# Antibody Fv variants against a YlxP-like protein

The target was a YlxP-like protein from Persephonella hydrogeniphila, possibly a single domain of it.

Target sequence: MIIGSIIFDFHIPYSNSLKEKRMVVRSVKEKLKSKFNVSVSEVGNQDLWQSAQIAVVTVAPDQKQVEKVMQNVINFVEANFPELHINIYKELI

Starting Fv, with heavy (HC) and light (LC) chains each numbered sequentially: VH: EVQLQQSGAELVKPGSSVKISCKTSGDTFTDYQMNWVKQSHGKSLEWIGNIYPKYGVTRYNQKFKGKATLTVDKSSSTAYIQLNSLTSEDSAVYYCARRGDDDDEYTVLYFAYWGQGTTLTVSS VL: DIVMTQSPASLSASVGDTVTITCRASEFISDFLTWYQQKQGGSPQLLVYAASNLADAVPSRFSGSGSGTQFSLKINRLQPEDFGTYYCQHFMNGLWAFGGGTKLEIK

The predicted pose of the binder on its target:
Amino acid sequence: MIIGSIIFDFHIPYSNSLKEKRMVVRSVKEKLKSKFNVSVSEVGNQDLWQSAQIAVVTVAPDQKQVEKVMQNVINFVEANFPELHINIYKELI
Amino acid sequence: EVQLQQSGAELVKPGSSVKISCKTSGDTFTDYQMNWVKQSHGKSLEWIGNIYPKYGVTRYNQKFKGKATLTVDKSSSTAYIQLNSLTSEDSAVYYCARRGDDDDEYTVLYFAYWGQGTTLTVSS
Amino acid sequence: DIVMTQSPASLSASVGDTVTITCRASEFISDFLTWYQQKQGGSPQLLVYAASNLADAVPSRFSGSGSGTQFSLKINRLQPEDFGTYYCQHFMNGLWAFGGGTKLEIK
């Protein structure tokens, strides 16, 4: 059993309120949960209006399968949220 | 069906600038990044960068920072690449290109729609 | 950065031949590899995605294979319309990278 963890640090340059930031965060979470077998949660910067930290976690029997899902998630986020500036941190557990 | 129509061939002098257009058919222009690709000597392809029309957000290949500037005109569904300080090494075919419409895990990995290409010749 | 090394750079073949074109990634990329075909005077067109999936309307004489760092495009029973240039491509972290291309010429 291998667990994959991704932390996305998002910068949302056009956001002018917590409400606007939360709409972006919700969209990211809902799209990821609809397309992938992952658990998704905002884990940092909850009070910042141009910044969000979102964790994505997946599990699979082996490292190759976990890494493929993790890379698919990253590609999907970058392609479907091109307006976001994104730093990505990955870990296998 | 999405169609990308580019402006015509350009013959320009070294040191000048040129602006190449790419017009998108349909209502999807603002929904997707427009990518630009350089093809030198009819062989090697290089990704130049892209622009997301909805917010004007750009990303550039480091090699082309300072050389290329990407812009859009949302009212005409047209993307532009401006190339500055032209030299003979900028002579190439320039393509606009876009991903497919589906938001599955594979469609984001490739360009499904390509313009016809714009030939740029920089000649002294 | 991931470097895509494509070989051969050019290849001469006859109609009816079988040819294989290769693409090597400098790092593990799983199956995130795309092949394009560019005919003389035309734009690149999607041929294979995710290493082995044929795009719509691509003849079954084309096949893609590979995983990890080594990838191949095989063309069986070459037809006149198959001559042109073939490119591999990889996408990662918002950036696209292309192989150097393989020009397939009629002998």

All structures and binding effects described here were predicted by computation, and none was measured.

## CDR-H3 and CDR-L3

Replacing HC glutamate 105 with glutamine, in CDR-H3, made predicted binding stronger. The glutamate had only grazed target Phe36 and Asn72, and the glutamine only grazed target Lys35, so direct contacts explained little. Removing a negative charge next to a run of aspartates may have eased repulsion within the loop. This variant became the parent sequence.

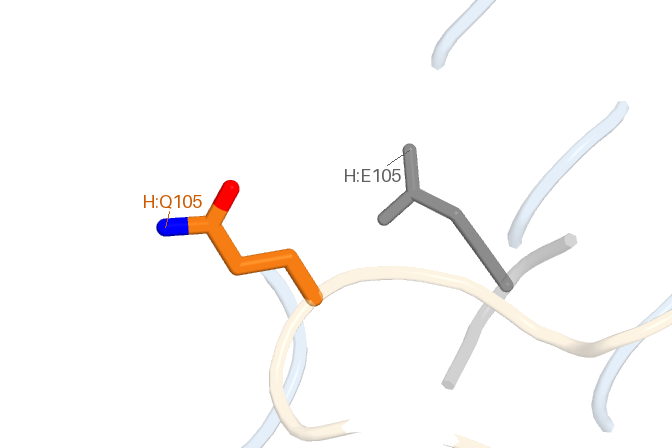
HC glutamate 105 to glutamine, with no target residue near enough to draw; close-ups show old side chains in gray, new ones in orange and target residues in blue. Here and below, any dashes link polar atoms that lie close in one sampled model; the text follows the consensus of the predictions, so the two can differ.

With LC phenylalanine 91 changed to tyrosine, in CDR-L3, predicted binding was essentially unchanged. The phenylalanine had rested against Glu78 and Ala79 on a target helix, whereas the tyrosine, with its added hydroxyl, hydrogen-bonded to Glu78. The polar contact apparently offered about as much as the packing it replaced, and the parent sequence stayed as it was.

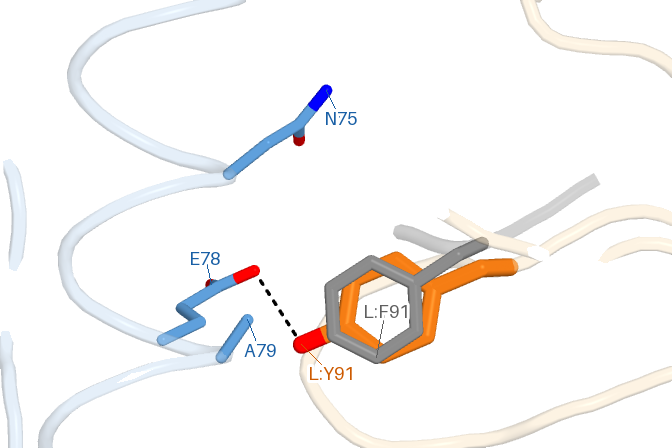
LC phenylalanine 91 to tyrosine, beside target Asn75, Glu78 and Ala79.

HC leucine 109 to asparagine, in CDR-H3, gave a predicted loss. Leucine had packed against target Asn75, which asparagine hardly reached. HC Arg59 also lost its hydrogen bond to the target Pro82 backbone, HC Tyr106 its backbone bond to target Lys35, and LC Phe91 its contact with target Ala79. In this setting the polar side chain seemed to give up packing without finding a partner, so leucine stayed.

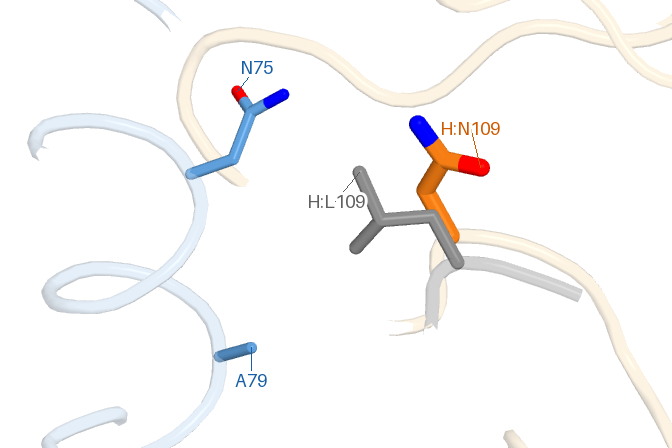
HC leucine 109 to asparagine, near target Asn75 and Ala79.

## Aromatic and charged contacts across both chains

The next variant combined HC tyrosine 55 to glycine, HC tyrosine 106 to phenylalanine and LC phenylalanine 91 to methionine. Predicted affinity fell sharply, and the complex could not be modelled reliably. In the parent, HC Tyr55 of CDR-H2 had lain against target Tyr14 and Glu83, HC Tyr106 had made its backbone bond to target Lys35, and LC Phe91 had covered target Glu78 and Ala79. Losing aromatic surface was a plausible cause, but no single replacement could be blamed. None was kept.

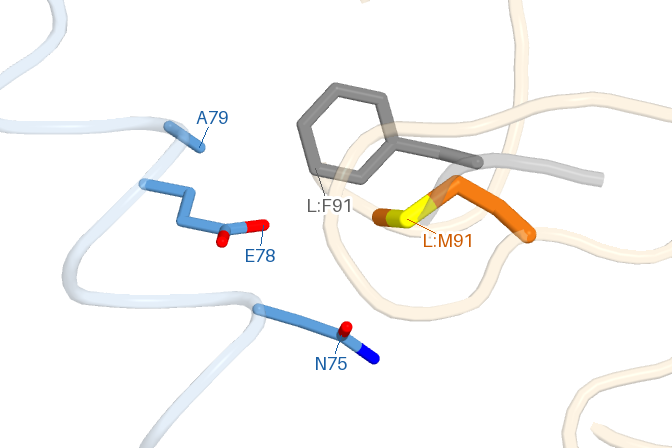
LC phenylalanine 91 to methionine, with target Asn75, Glu78 and Ala79.

HC arginine 99 to leucine, LC aspartate 31 to glutamate and LC asparagine 93 to tyrosine together produced a large predicted loss. In CDR-H3, the arginine had touched target Ala79 and hydrogen-bonded to target Asn80, while leucine made no lasting contact. LC Glu31 preserved the salt bridge to target Lys68, and LC Tyr93 traded a backbone bond with target Glu78 for packing on target Ile88. Backbone bonds from HC Asp103 and Tyr106 to target Lys35 also disappeared. The set was dropped.

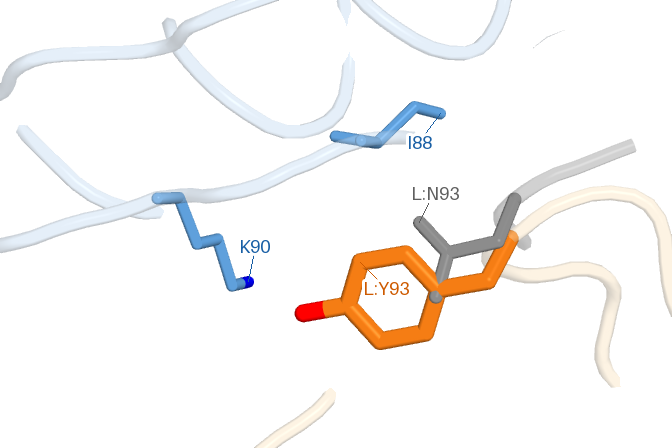
LC asparagine 93 to tyrosine, near target Ile88 and Lys90.

The variant with only HC arginine 99 to tyrosine was expected to be a much weaker binder. No dependable pose emerged, so the tyrosine's contacts were unknown. Both replacements tried here removed a long, positively charged hydrogen-bond donor, which suggested that arginine mattered for reaching target Asn80, and perhaps for balancing its own acidic loop. Arginine was retained.

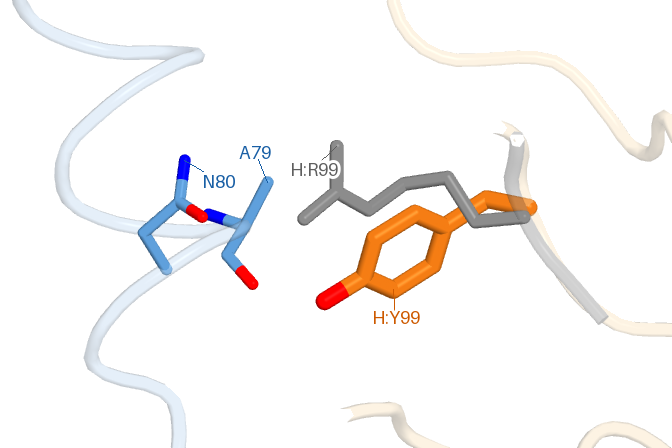
HC arginine 99 to tyrosine, overlaid on the parent's pose beside target Ala79 and Asn80.

## CDR-H1 and CDR-L1, with neighboring loops

Predicted binding was improved by HC methionine 34 to isoleucine together with LC phenylalanine 28 to asparagine. Neither side chain at HC 34, in CDR-H1, made a persistent target contact. In CDR-L1, the phenylalanine had leaned on target Glu67, a contact that asparagine gave up, and LC Gly94 lost its backbone bond to target Glu78. The contacts did not account for the gain, nor could it be assigned to either replacement. Both entered the parent sequence.

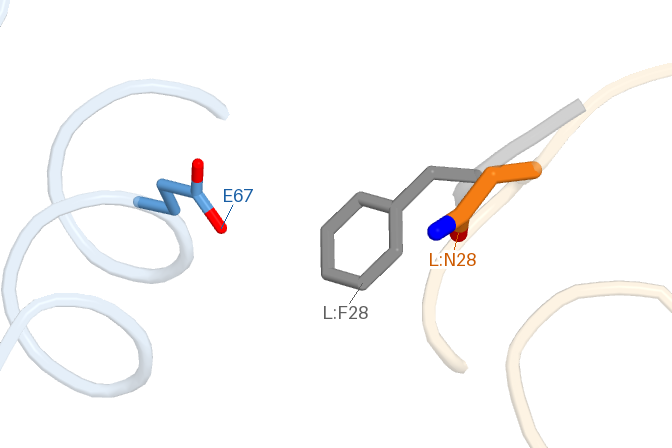
LC phenylalanine 28 to asparagine, next to target Glu67.

Pairing HC glutamine 33 to tryptophan with HC glutamine 105 to aspartate left predicted binding far weaker, with no trustworthy model of the complex. HC Gln33 had sat against Pro82 in a target loop, where tryptophan may have been too bulky. HC Gln105 had just brushed target Lys35, and aspartate restored a negative charge at that position. Either could have contributed, and both glutamines stayed.

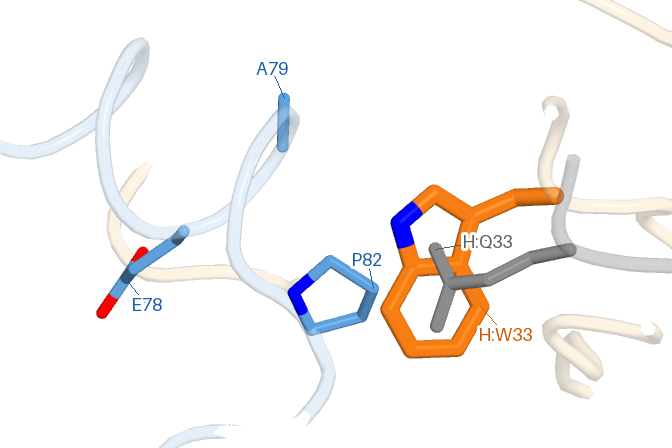
HC glutamine 33 to tryptophan, with target Glu78, Ala79 and Pro82.

Another variant carried HC aspartate 102 to tyrosine, LC aspartate 31 to asparagine and LC phenylalanine 91 to tyrosine. Its predicted affinity fell steeply. HC Tyr102 packed on target Ala79 and Asn80 in place of a hydrogen bond to Asn80. The neutral LC Asn31 could not keep the salt bridge to target Lys68, and LC Tyr91 contacted target Asn75 instead of Glu78 and Ala79. HC Arg59 and Arg99 lost bonds to the target backbone. Added packing apparently could not make up for these polar contacts, and the parent was kept.

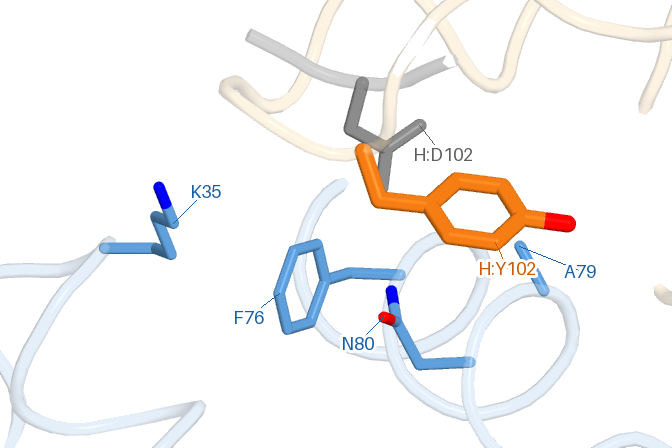
HC aspartate 102 to tyrosine, among target Lys35, Phe76, Ala79 and Asn80.

## The helix face around target Asn75

A large predicted loss followed HC threonine 107 to tryptophan with LC phenylalanine 91 to arginine. The threonine, in CDR-H3, had packed against target Phe76, but the much larger tryptophan found no stable contact. LC Arg91 formed a salt bridge with target Glu78 in place of the ring's packing. Meanwhile, hydrogen bonds from HC Arg59, Arg99 and Asp102 to target Leu84, Ala79 and Asn80, respectively, were lost. The new charge pair evidently did not compensate, and neither replacement was adopted.

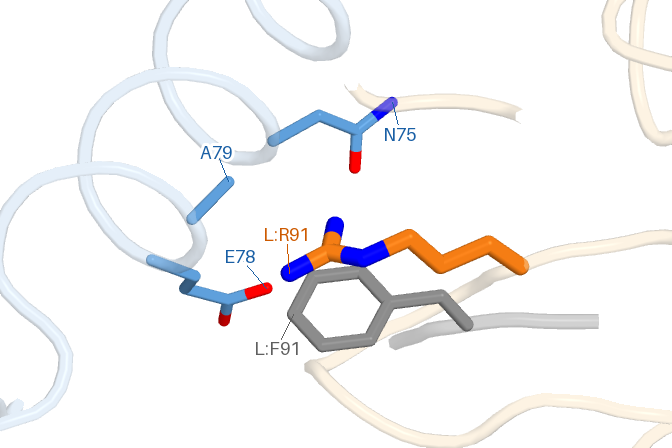
LC phenylalanine 91 to arginine, facing target Asn75, Glu78 and Ala79.

HC glutamine 105 to proline, alone, greatly reduced predicted binding. Proline packed against target Lys35 and Phe36, where glutamine had only skimmed Lys35, and other packing appeared along the helix. However, HC Thr107 left target Phe76, HC Arg99 stopped packing on target Ala79, and HC Arg59 lost its bond to the target Leu84 backbone. Proline restricts backbone shape and may have imposed one that these neighbors accommodated poorly. The parent sequence kept glutamine.

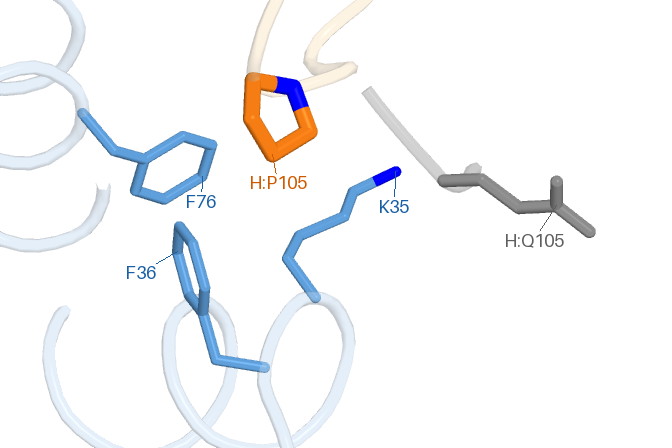
HC glutamine 105 to proline, with target Lys35, Phe36 and Phe76.

With HC tyrosine 106 to arginine, HC leucine 109 to phenylalanine and LC phenylalanine 32 to arginine, predicted binding was weaker. HC 106 lost its faint contact with target Lys35, while HC Phe109 extended its packing from target Asn75 to Ala79. LC Arg32, in CDR-L1, abandoned packing on target Gln71 and Asn72 for a hydrogen bond to Asn75 and a salt bridge with Glu78. The links from HC Arg99 to target Asn80 and from LC Asp31 to target Lys68 broke, possibly outweighing those additions. The variant was set aside.

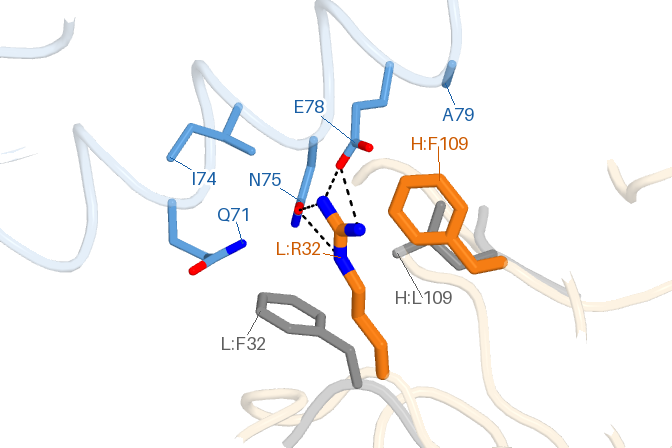
LC phenylalanine 32 to arginine and HC leucine 109 to phenylalanine, near target Gln71, Ile74, Asn75, Glu78 and Ala79.

Combining HC glutamine 105 to proline, HC leucine 109 to asparagine and LC phenylalanine 91 to tyrosine gave a predicted gain. Proline now nestled against target Lys35, Phe36 and Phe76 and made a backbone hydrogen bond to Asn72. HC Asn109 hydrogen-bonded to target Asn75, where leucine had only packed, and LC Tyr91 lay against Asn75 while bonding to Glu78. HC Val108 gained packing on target Asn75 and Phe76, and HC Asp102 a backbone bond to target Lys35, although HC Tyr52 and Arg59 lost contacts around the target's Pro82 loop.

None of these replacements had helped singly, though the asparagine and tyrosine had been tested alone only in an earlier parent. They appeared to depend on one another, perhaps by seating CDR-H3 differently against the helix. All three joined the parent sequence.

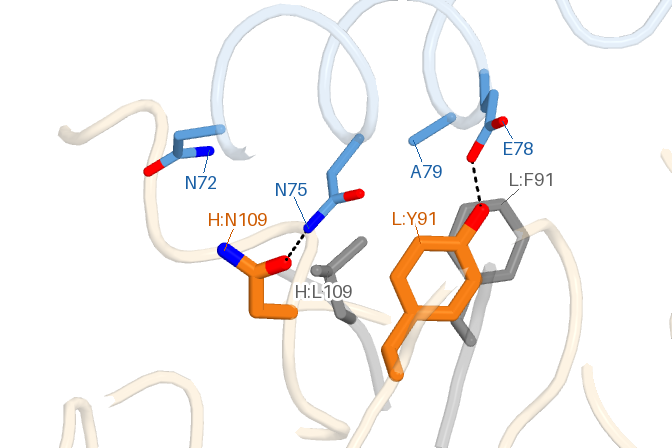
LC phenylalanine 91 to tyrosine and HC leucine 109 to asparagine, around target Asn72, Asn75, Glu78 and Ala79.

## CDR-H2 and the CDR3 loops

HC tyrosine 55 to arginine left predicted affinity about level. Arginine preserved the packing on target Tyr14 and Glu83 and added a salt bridge to Glu83, while HC Pro105 lost its backbone bond to target Asn72. Side-chain reach may have mattered more than charge at this target loop surface. Tyrosine remained.

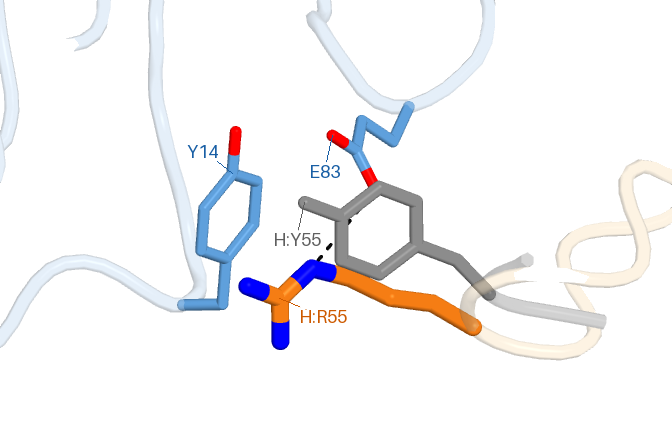
HC tyrosine 55 to arginine, beside target Tyr14 and Glu83.

Changing HC valine 108 to serine made predicted binding much weaker. Valine had fitted against target Asn75, Phe76 and Ala79, which the smaller, polar serine touched only lightly. HC Pro105 also lost its hold on target Lys35, Asn72 and Phe76, despite new contacts elsewhere, including HC Tyr106 bonding to target Lys68. The branched, nonpolar valine probably anchored the loop on this patch, and it was kept.

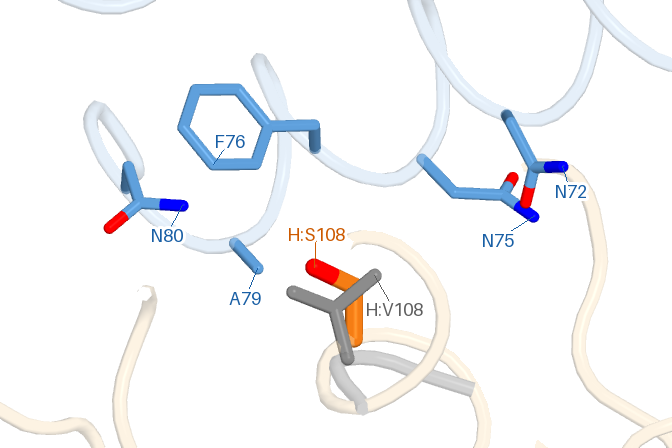
HC valine 108 to serine, with target Asn72, Asn75, Phe76, Ala79 and Asn80.

The variant with HC tyrosine 106 to phenylalanine, HC asparagine 109 to aspartate and LC glycine 94 to glutamine was expected to be a weaker binder. HC 106 lost a marginal contact with target Asn72, and LC Gln94 packed on target Glu78, which glycine had scarcely met. HC Asp109 no longer hydrogen-bonded to target Asn75, perhaps because aspartate lacks the amide donor, and HC Pro105 lost its bond to target Asn72. The individual effects could not be separated, and the parent stood.

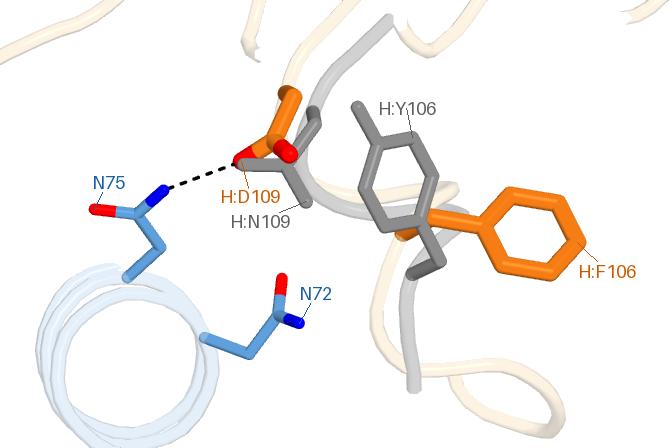
HC asparagine 109 to aspartate and HC tyrosine 106 to phenylalanine, near target Asn72 and Asn75.

## The resulting interface

The best design carried HC Ile34, Pro105 and Asn109 with LC Asn28 and Tyr91. Its interface was confidently modelled, and its predicted binding was far stronger than that of the starting Fv.

Final sequence: VH: EVQLQQSGAELVKPGSSVKISCKTSGDTFTDYQINWVKQSHGKSLEWIGNIYPKYGVTRYNQKFKGKATLTVDKSSSTAYIQLNSLTSEDSAVYYCARRGDDDDPYTVNYFAYWGQGTTLTVSS VL: DIVMTQSPASLSASVGDTVTITCRASENISDFLTWYQQKQGGSPQLLVYAASNLADAVPSRFSGSGSGTQFSLKINRLQPEDFGTYYCQHYMNGLWAFGGGTKLEIK

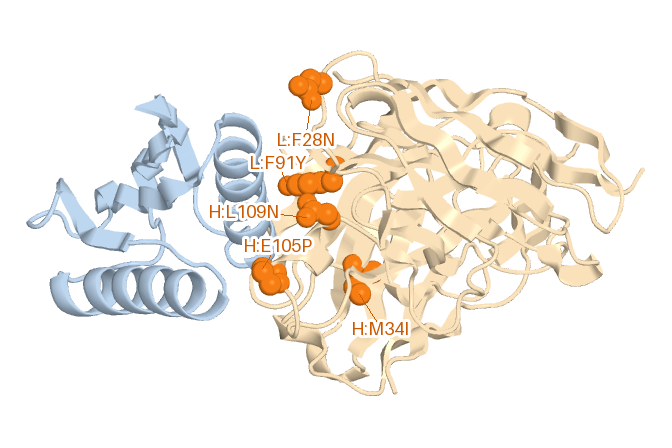
The final complex, with the target in pale blue, the binder in pale orange and side chains differing from the start as orange spheres.

The predictions favored a binder centered on the target helix running from Lys68 to Asn80. Its Phe76 and Ala79 patch called for a compact nonpolar side chain, supplied by HC Val108. HC Pro105 covered neighboring target Lys35 and Phe36, but was favored only alongside HC Asn109 and LC Tyr91, which hydrogen-bonded to target Asn75 and Glu78, respectively. Target Asn80 was best served by HC Arg99.

Around this core, the favored designs kept an acid at LC 31 for target Lys68, an aromatic ring at LC 32 for target Gln71 and Asn72, and HC Gln33 and Tyr52 against target Pro82. Either tyrosine or arginine at HC 55 suited target Tyr14 and Glu83.

The predictions argued against serine at HC 108 and against giving up HC Arg99. Tryptophan at HC 33 or 107 and new acids at HC 105 or 109 also appeared in disfavored variants, though only with other replacements. New salt bridges to target Glu78 or Glu83 never came with a predicted gain. What the models favored was a mutually fitting set of CDR-H3 and CDR-L3 residues around target Asn75.